# A nanobody against a cupin domain

The target is a cupin type-2 domain-containing protein from a Dehalococcoidia bacterium.

Target sequence: MRIIRQPDVPKEEATNRAIFFGGRVFSQGFVDSNSSKFFNMAVVSFEKGARNKFHVHSSDQILYVTDGTGIVATEDQEHIVSSGTTIHVPAGEKHWHGATGNSEFAHITITSVGSTTEIL

Starting nanobody, numbered sequentially: EVQLVESGGGLVQPGGSLRLSCAASGFTFSKYFMSWVRQAPGKGLEWVSYISGFGAMINYADSVKGRFTISRDNSKNTLYLQMNSLRAEDTASYYCAREPRSGPDYDVWGQGTLVTVSS

A model of the two together, with the target as the first chain:
């Protein structure tokens, strides 16, 4: 059994990754292939106005909003989401998400170990 | 063929207003973030504002916040920039730009429209 407190995990700046745009982005990893056969789990934090590009994952993705207000979008719709919201993104669904211009935004992300991301 | 065509530039006095338009064609307009980018004479490119495909996400450069308003009408495939309280430092060529769905740079540009703010 592993018990991990979020404040004990350093935020790693992810701003320069090709998928992110518009501001600073940070990641905190909790579960990966070193500790689980099945799950990747991290918290991703977006500064105001930061977002990712349209992309797909090879696995399903679960997002759970932990802080602030963000936008989750498909090619046809945009949704404002806030703390306590779960978003299920099926494998292969084209989407993007990020912080609004007026709020920070943070969420848990869960994917399968070995999940790949394709930026569109 | 993918095209962006700006209009609405001109000469205006300080404190005045202009509305820029950008007509888009050859692609599904609502699927793309759109930006306004400007270039003052002899200067580099300066990002002004962007808007998401359906307008839920809007952001501005600090230099124009509170004075400029970006909008879009997806039924008309048109991007707008309402510019109020214009200043001499707003003098520039204003470009409409499409953000690519992937990659770091704008992949389609208009030809630009010149805005001159002169007392």
């Amino acid at each position: 059994m592993r018990i991990i407190r979020q404040p004990d995990v350093p935020k790693e700046e992810a701003t320069n990754r090709a998928i992110f745009f518009g501001g600073r982005v940070f990641s905190q990893g909790f579960v990966d292939s070193n500790s689980s056969k099945f799950f990747n789990m991290a918290v991703v934090s977006f500064e105001k106005g930061a977002r990712n590009k349209f992309h797909v994952h090879s696995s399903d993705q679960i997002l759970y909003v932990t802080d602030g207000t963000g936008i989750v979008a498909t090619e046809d719709q945009e949704h404002i989401v806030s703390s306590g919201t779960t978003i299920h993104v099926p494998a292969g669904e084209k989407h993007w998400h990020g912080a609004t211009g007026n709020s920070e935004f943070a969420h848990i992300t869960i994917t399968s170990v070995g999940s790949t991301t394709e930026i569109l | 063929e993918v095209q962006l065509v700006e209009s609405g530039g001109g000469l205006v006095q300080p404190g005045g207003s202009l509305r820029l338009s950008c007509a888009a064609s050859g692609f599904t307009f609502s699927k793309y973030f759109m930006s306004w980018v400007r270039q003052a004479p002899g200067k580099g490119l300066e990002w002004v504002s962007y808007i998401s495909g359906f307008g839920a996400m809007i952001n501005y450069a600090d230099s124009v916040k509170g004075r400029f308003t970006i909008s879009r009408d997806n039924s008309k495939n048109t991007l707008y920039l309402q510019m109020n309280s214009l200043r001499a430092e707003d003098t520039a060529s204003y470009y409409c730009a499409r953000e690519p769905r992937s990659g770091p740079d704008y992949d389609v540009w208009g030809q630009g429209t010149l805005v001159t703010v002169s007392s």

All structures and binding outcomes here are computed predictions, with no experimental measurement behind them.

## CDR2 and the surface around target Arg51

The first mutant has aspartate in place of Tyr50 and tyrosine in place of Met57, both in CDR2, and serine in place of Pro100 in CDR3. As a result, predicted affinity rises sharply. Asp50 gives up a hydrogen bond to the backbone of target Gly49 for a salt bridge with target Arg51. Tyr57 now supplies a bond to Gly49 and, like methionine, lies against Gly49, Arg51 and Ile71, while exchanging target Trp96 for Thr100. Ser100 loses proline's backbone bond to target Lys53. The new charge pair and the ring plausibly explain the gain, though neither is tested alone. This mutant becomes the current lead.

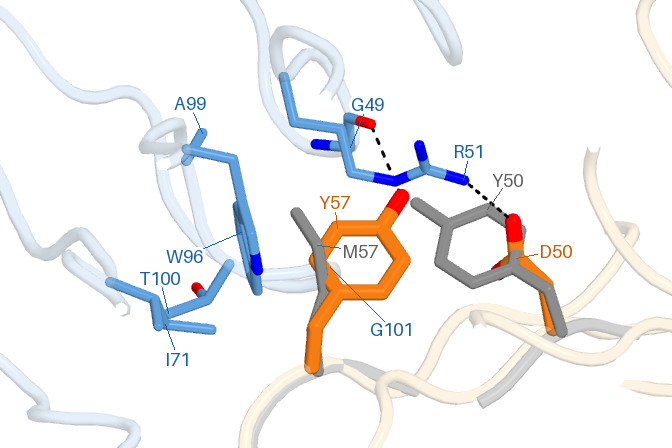
Tyrosine in place of Met57 and aspartate in place of Tyr50 near target Gly49 and Arg51, with old side chains gray, new ones orange and target residues blue. Only one of the repeated predictions is pictured each time, with dashes for its possible hydrogen bonds; the text counts only contacts that most of the models share.

Next come leucine in place of Ala56 and threonine in place of Ser102. The predicted consequence for complex formation is a gain. Leu56 keeps the backbone bond to target Glu78 and leaves Ile71 to reach along the strand to His79 and Ile80. Thr102 rests on target Leu120, which serine only grazes. Both probably bury more nonpolar surface, and both join the lead.

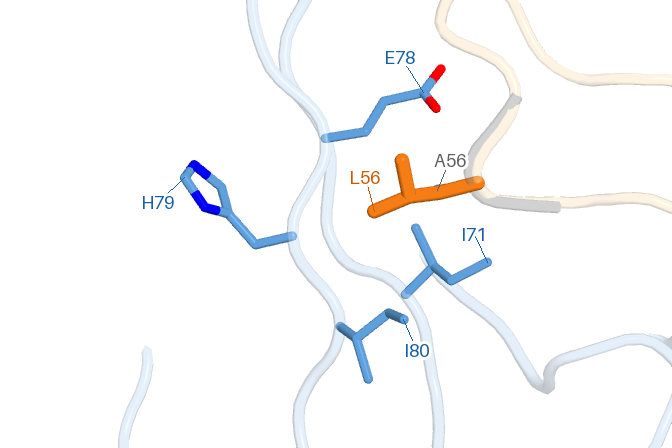
Leucine in place of Ala56, with target Ile71, Glu78, His79 and Ile80.

## CDR3 and target Lys53

A mutant with glutamate in place of both Ser100 and Gly103 is expected to bind less tightly than the current lead. Both positions bond to target Lys53 through the backbone, before and after, and neither acid forms a salt bridge. CDR3 picks up contacts with target Ile119 and Phe21, but binder Arg101 releases target Leu120 and binder Lys31 loses its salt bridge with Glu75, which may outweigh them.

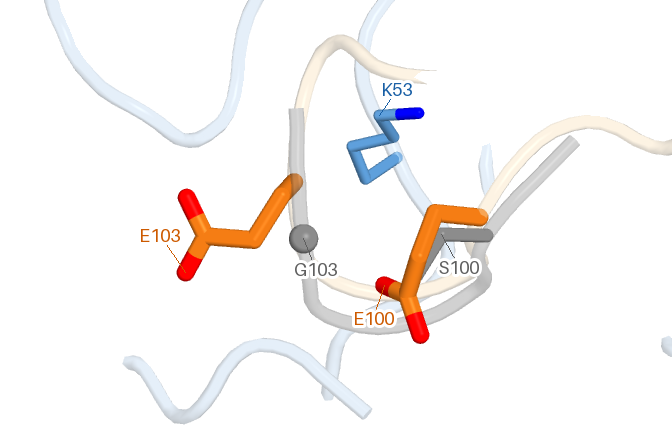
Glutamate in place of Gly103 and Ser100, with target Lys53.

With threonine in place of Ile58 and, again, glutamate in place of Gly103, modelled affinity improves. Position 58 still only brushes target Gly101, and position 103 keeps its backbone bond to Lys53, so their contacts do not explain the gain. Since Glu103 is tolerated here, the previous loss more likely involves Glu100 or the pairing of acids. Both substitutions are carried forward.

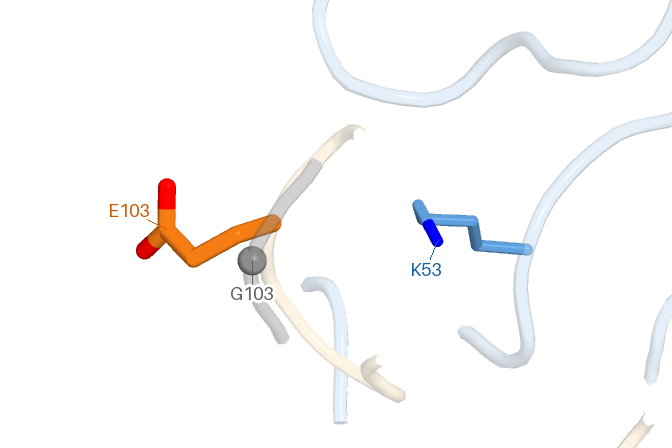
Glutamate in place of Gly103, with target Lys53.

## The loops along target Glu75 to Ile80

Histidine in place of Lys31 in CDR1, tyrosine in place of Ser52 and tryptophan in place of Thr102 bring a large predicted loss. No reliable arrangement of the complex emerges. In the lead, small Ser52 bonds to target Glu78 and sits against Trp96, so a ring may not fit. Histidine is also a poor replacement for lysine opposite target Glu75.

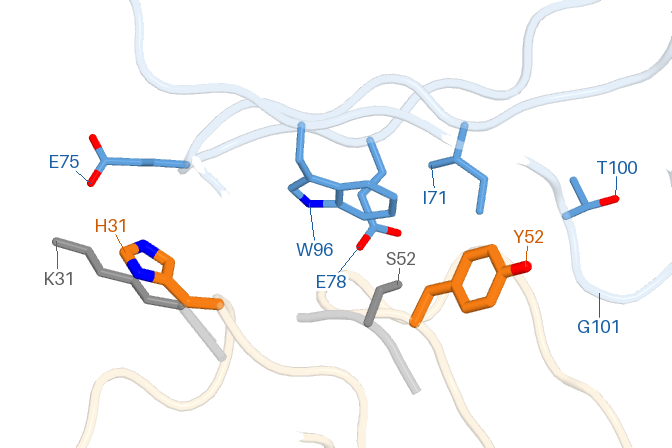
Tyrosine in place of Ser52 and histidine in place of Lys31, with target Glu75, Glu78 and Trp96.

The mutant with alanine in place of Leu56, methionine in place of Tyr57 and phenylalanine in place of Tyr106 is expected to bind far less tightly. Ala56 no longer reaches target His79 and Ile80, and Met57 cannot make the hydroxyl's bond to Gly49. Position 106 has no lasting target contact either way, which points to the CDR2 pair as the likely cause.

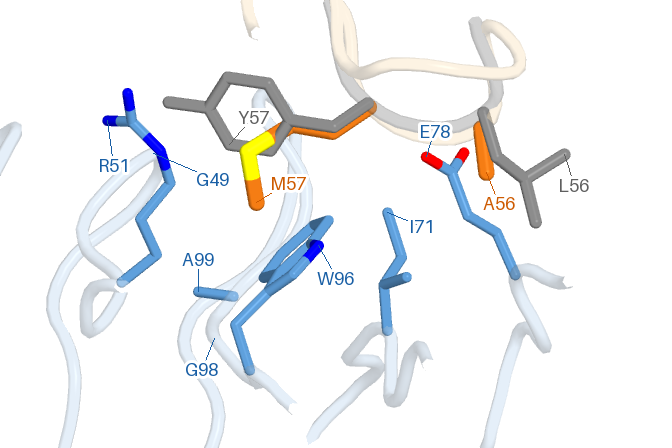
Methionine in place of Tyr57 and alanine in place of Leu56, with target Gly49, Arg51, Ile71 and Glu78.

With asparagine in place of binder Phe54 and tyrosine in place of Glu103, computed affinity falls steeply. The binding geometry becomes uncertain. Asparagine removes a ring that covers target Asp76 and Glu78, and tyrosine adds bulk near Lys53, but their effects cannot be separated.

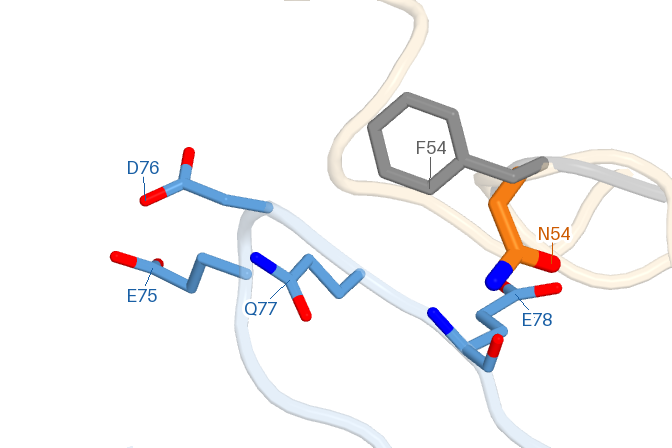
Asparagine in place of Phe54, overlaid on the lead's pose beside target Glu75 to Glu78.

For arginine in place of Lys31 and leucine in place of both Phe33 and Gly53, the predicted consequence is a large loss. Arg31 touches target Glu75 without the salt bridge. Leu33 keeps target Arg51 but loses Trp96. Leu53 adds contacts with target Phe54 and Glu75, yet binder Gly55 loses its backbone bond to Glu78, suggesting that the added bulk shifts the turn.

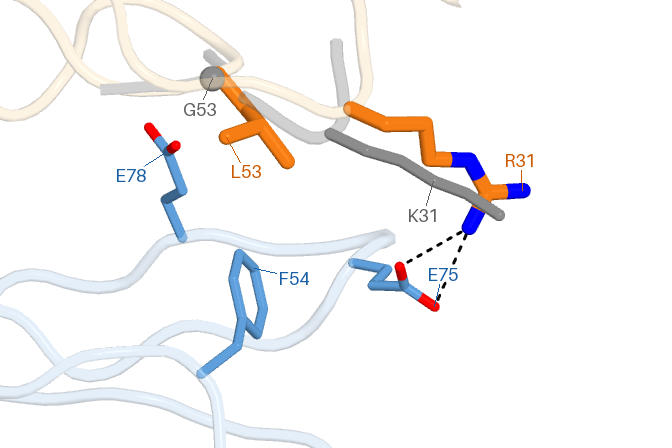
Arginine in place of Lys31 and leucine in place of Gly53, with target Phe54, Glu75 and Glu78.

A mutant with asparagine in place of binder Phe54 and histidine in place of Leu56 is modelled as binding much more weakly. Asn54 bonds to the backbone of target Asp76, His56 bonds to Glu78, and binder Lys31 pairs with Asp76. However, packing against Asp76, His79 and Ile80 disappears, as do the bonds from binder Gly55 to Glu78 and Arg101 to Leu120. New polar contacts, which must compete with water, apparently do not compensate.

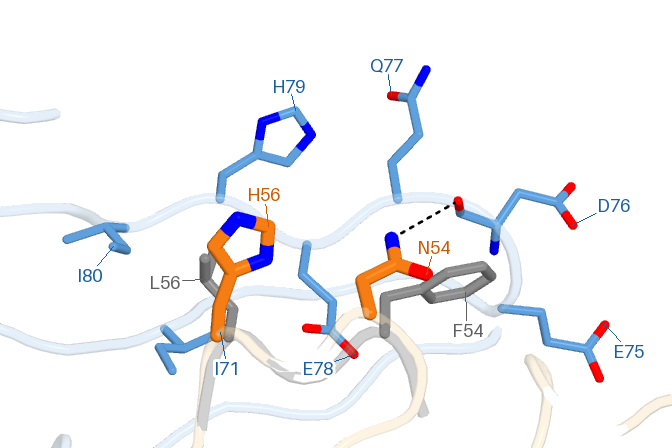
Histidine in place of Leu56 and asparagine in place of Phe54, with target Asp76, Glu78, His79 and Ile80.

With asparagine in place of Asp50 and leucine in place of both binder Phe54 and Gly55, predicted affinity declines. Neutral Asn50 forfeits the salt bridge with target Arg51, a plausible cost. Leu54 covers target Asp76 to Glu78 and Leu55 keeps its backbone bond to Glu78, but binder Gly53 loses its own.

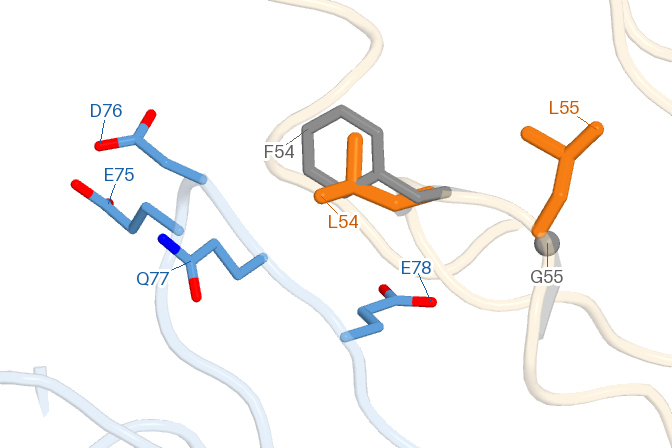
Leucine in place of Phe54 and Gly55, with target Glu75 to Glu78.

## Target Arg51, Trp96 and Phe21

Glutamate in place of Phe33 and valine in place of Tyr57 have a severe predicted cost. The model finds no dependable complex. Both rings lie against target Arg51 in the lead, with Phe33 also meeting Trp96 and Tyr57 meeting Ile71. An acid and a short branched chain presumably cannot provide that broad cover.

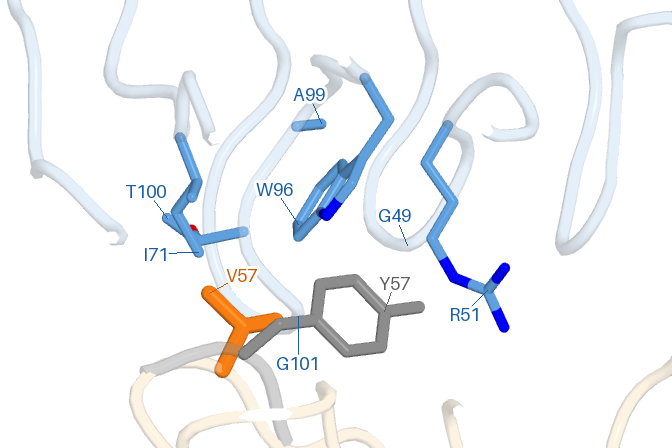
Valine in place of Tyr57, overlaid on the lead's pose near target Gly49, Arg51 and Ile71.

The mutant with asparagine in place of Gly53 and serine in place of Pro104 is expected to bind less tightly. Asn53 preserves the backbone bond to target Glu78, but Ser104 scarcely meets target Phe21, against which the proline ring rests. Binder Lys31 also leaves Glu75. Either loss could contribute.

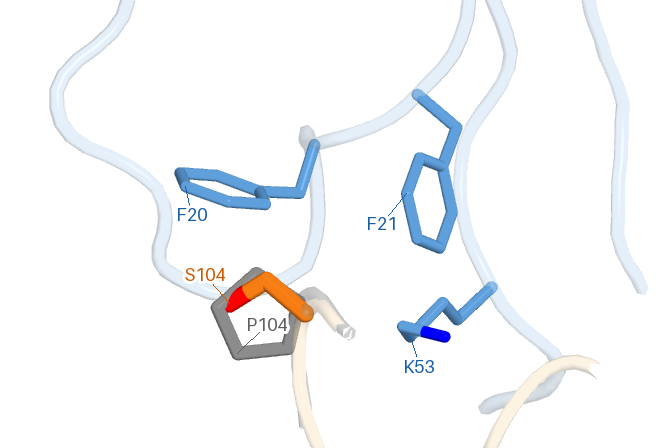
Serine in place of Pro104, with target Phe20, Phe21 and Lys53.

## The CDR2 turn, Arg101 and the acidic patch

With glutamate in place of binder Phe54 and arginine in place of Gly55, much of the computed affinity is lost. Glu54 gives up target Asp76 and brings negative charge beside Glu78. Arg55 forms no salt bridge and loses glycine's backbone bond to Glu78, perhaps because the turn relies on glycine's flexibility.

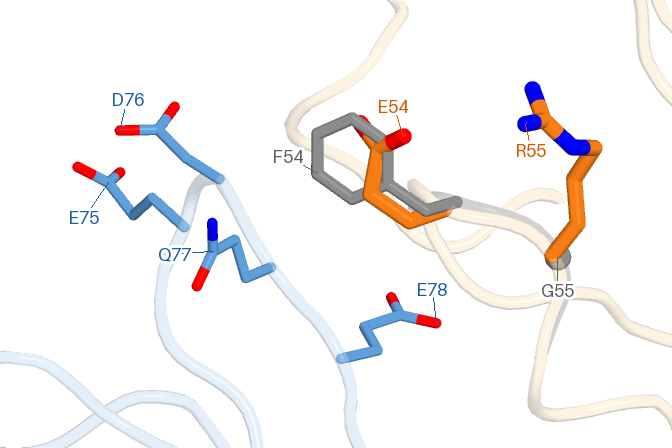
Glutamate in place of Phe54 and arginine in place of Gly55, with target Glu75 to Glu78.

For isoleucine in place of Phe33, asparagine in place of Leu56 and tyrosine in place of Arg101, the prediction is a large loss. The nanobody has no well-defined position on the target. In the lead, Arg101 pairs with target Glu75, lies against target Phe54 and Leu120, and bonds to the Leu120 backbone. Tyrosine lacks its charge, and the other substitutions shrink or polarize packing side chains, so the cause may be shared.

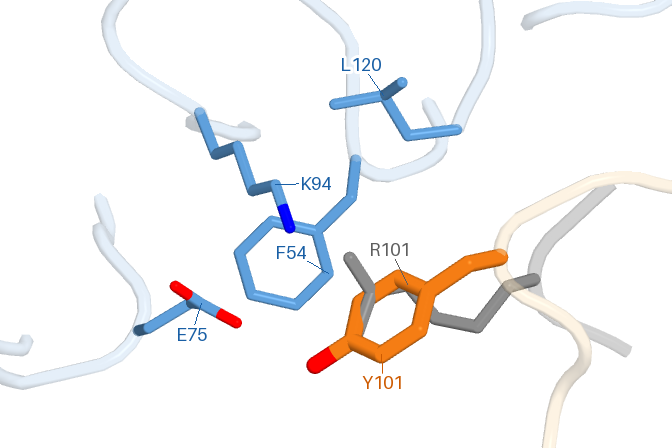
Tyrosine in place of Arg101, with target Phe54, Glu75, Lys94 and Leu120.

A mutant with methionine in place of Lys31 and aspartate in place of Ser52 is expected to bind far more weakly. Its placement is again unreliable. Methionine cannot pair with target Glu75, and aspartate puts an acid where serine bonds to Glu78, so both probably suit this acidic surface poorly.

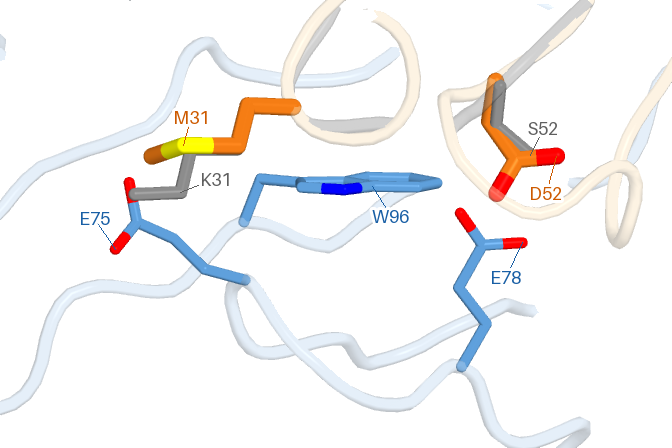
Methionine in place of Lys31 and aspartate in place of Ser52, overlaid on the lead's pose near target Glu75, Glu78 and Trp96.

With isoleucine in place of binder Phe54, leucine in place of Arg101 and glycine in place of Glu103, predicted affinity drops sharply. Ile54 and Gly103 retain their predecessors' contacts, whereas Leu101 loses the Glu75 salt bridge and the hold on target Leu120. Binder Thr102 also leaves Leu120, and Gly53 loses its bond to Glu78. Removing arginine seems the likeliest cause.

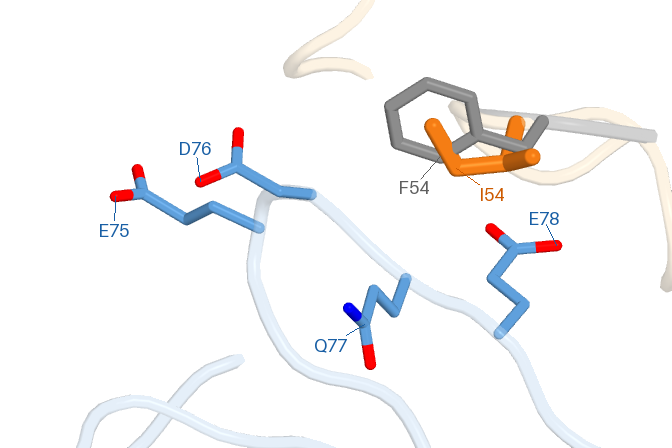
Isoleucine in place of Phe54, with target Glu75 to Glu78.

The modelled consequence of threonine in place of Ser52 and tryptophan in place of Tyr57 is a large loss. Although both are conservative, no convincing complex results. An extra methyl may crowd the space by target Glu78 and Trp96, and the larger ring lacks the hydroxyl that reaches Gly49.

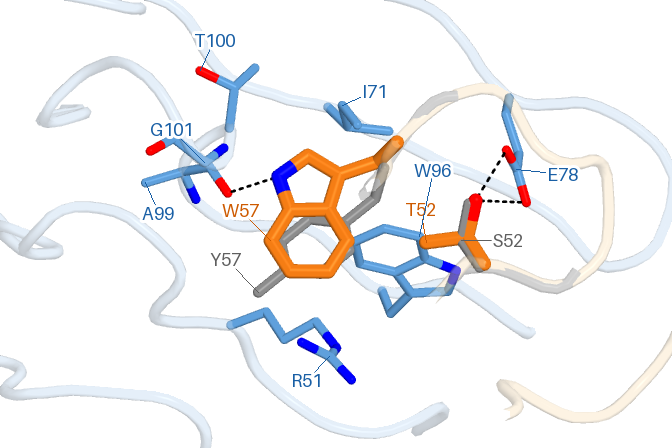
Tryptophan in place of Tyr57 and threonine in place of Ser52, with target Arg51, Ile71, Glu78 and Trp96.

The mutant with asparagine in place of Gly53, arginine in place of binder Phe54 and aspartate in place of Arg101 is predicted to bind much less tightly. Asn53 trades its bond to target Glu78 for one to the Glu75 backbone. Arg54 lies on Asp76 and Glu78 without forming a salt bridge. Asp101 loses arginine's links to Glu75 and Leu120, again suggesting that this position needs a long basic side chain.

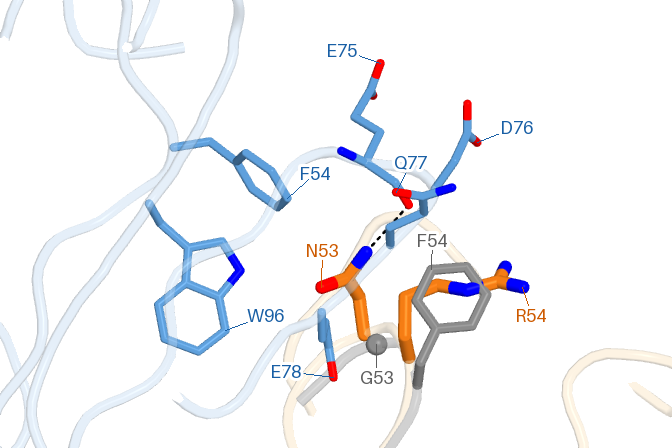
Arginine in place of Phe54 and asparagine in place of Gly53, with target Phe54, Glu75, Asp76 and Glu78.

With leucine in place of binder Phe54 and serine in place of Glu103, computed affinity is essentially unchanged, and the lead stays. Leu54 keeps phenylalanine's contacts and adds target Gln77, while Ser103 keeps the backbone bond to Lys53. The earlier loss involving Leu54 therefore probably stems from Asn50 or Leu55.

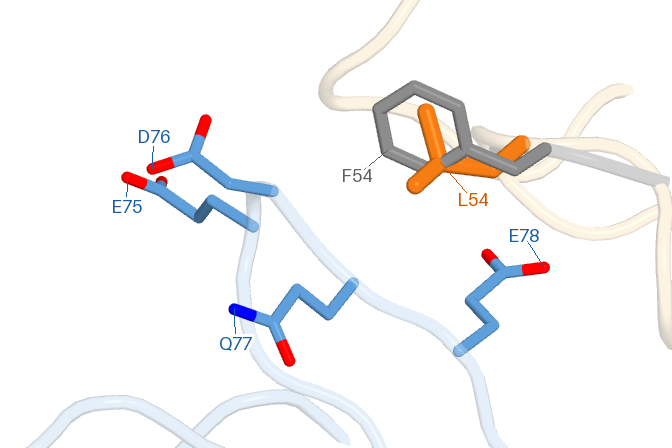
Leucine in place of Phe54, with target Glu75 to Glu78.

## The whole interface

The best design is the fourth mutant, which carries Asp50, Leu56, Tyr57, Thr58, Ser100, Thr102 and Glu103. It has a confidently modelled interface and is predicted to bind far better than the starting nanobody.

Final sequence: EVQLVESGGGLVQPGGSLRLSCAASGFTFSKYFMSWVRQAPGKGLEWVSDISGFGLYTNYADSVKGRFTISRDNSKNTLYLQMNSLRAEDTASYYCARESRTEPDYDVWGQGTLVTVSS

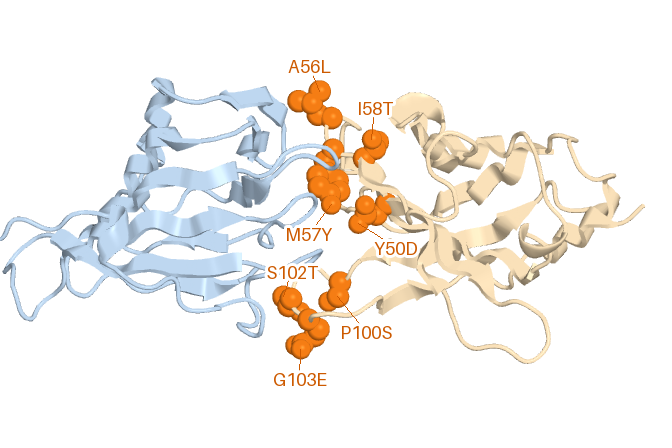
The final complex, with the target pale blue, the binder pale orange and side chains that differ from the start as orange spheres.

The predictions, all drawn from combined substitutions, favor a CDR2 that holds target Glu78 through its backbone and a small serine at 52, with glycines at 53 and 55. Around this turn they favor phenylalanine or leucine at 54, leucine at 56 reaching target Ile80, and tyrosine at 57 bonding to target Gly49. Binder Phe33 covers target Arg51 and Trp96, Thr102 meets Leu120, and Pro104 meets Phe21.

Charge appears most useful where it forms a defined pair: binder Asp50 and the unvaried Glu99 with target Arg51, and binder Lys31 and Arg101 with target Glu75. Position 103 binds through its backbone and accepts glutamate or serine. The predictions argue against added bulk at 52, 53 or 55, polar or charged side chains at 54 and 56, acids at 52 or 100, and replacing Phe33, Tyr57 or Arg101.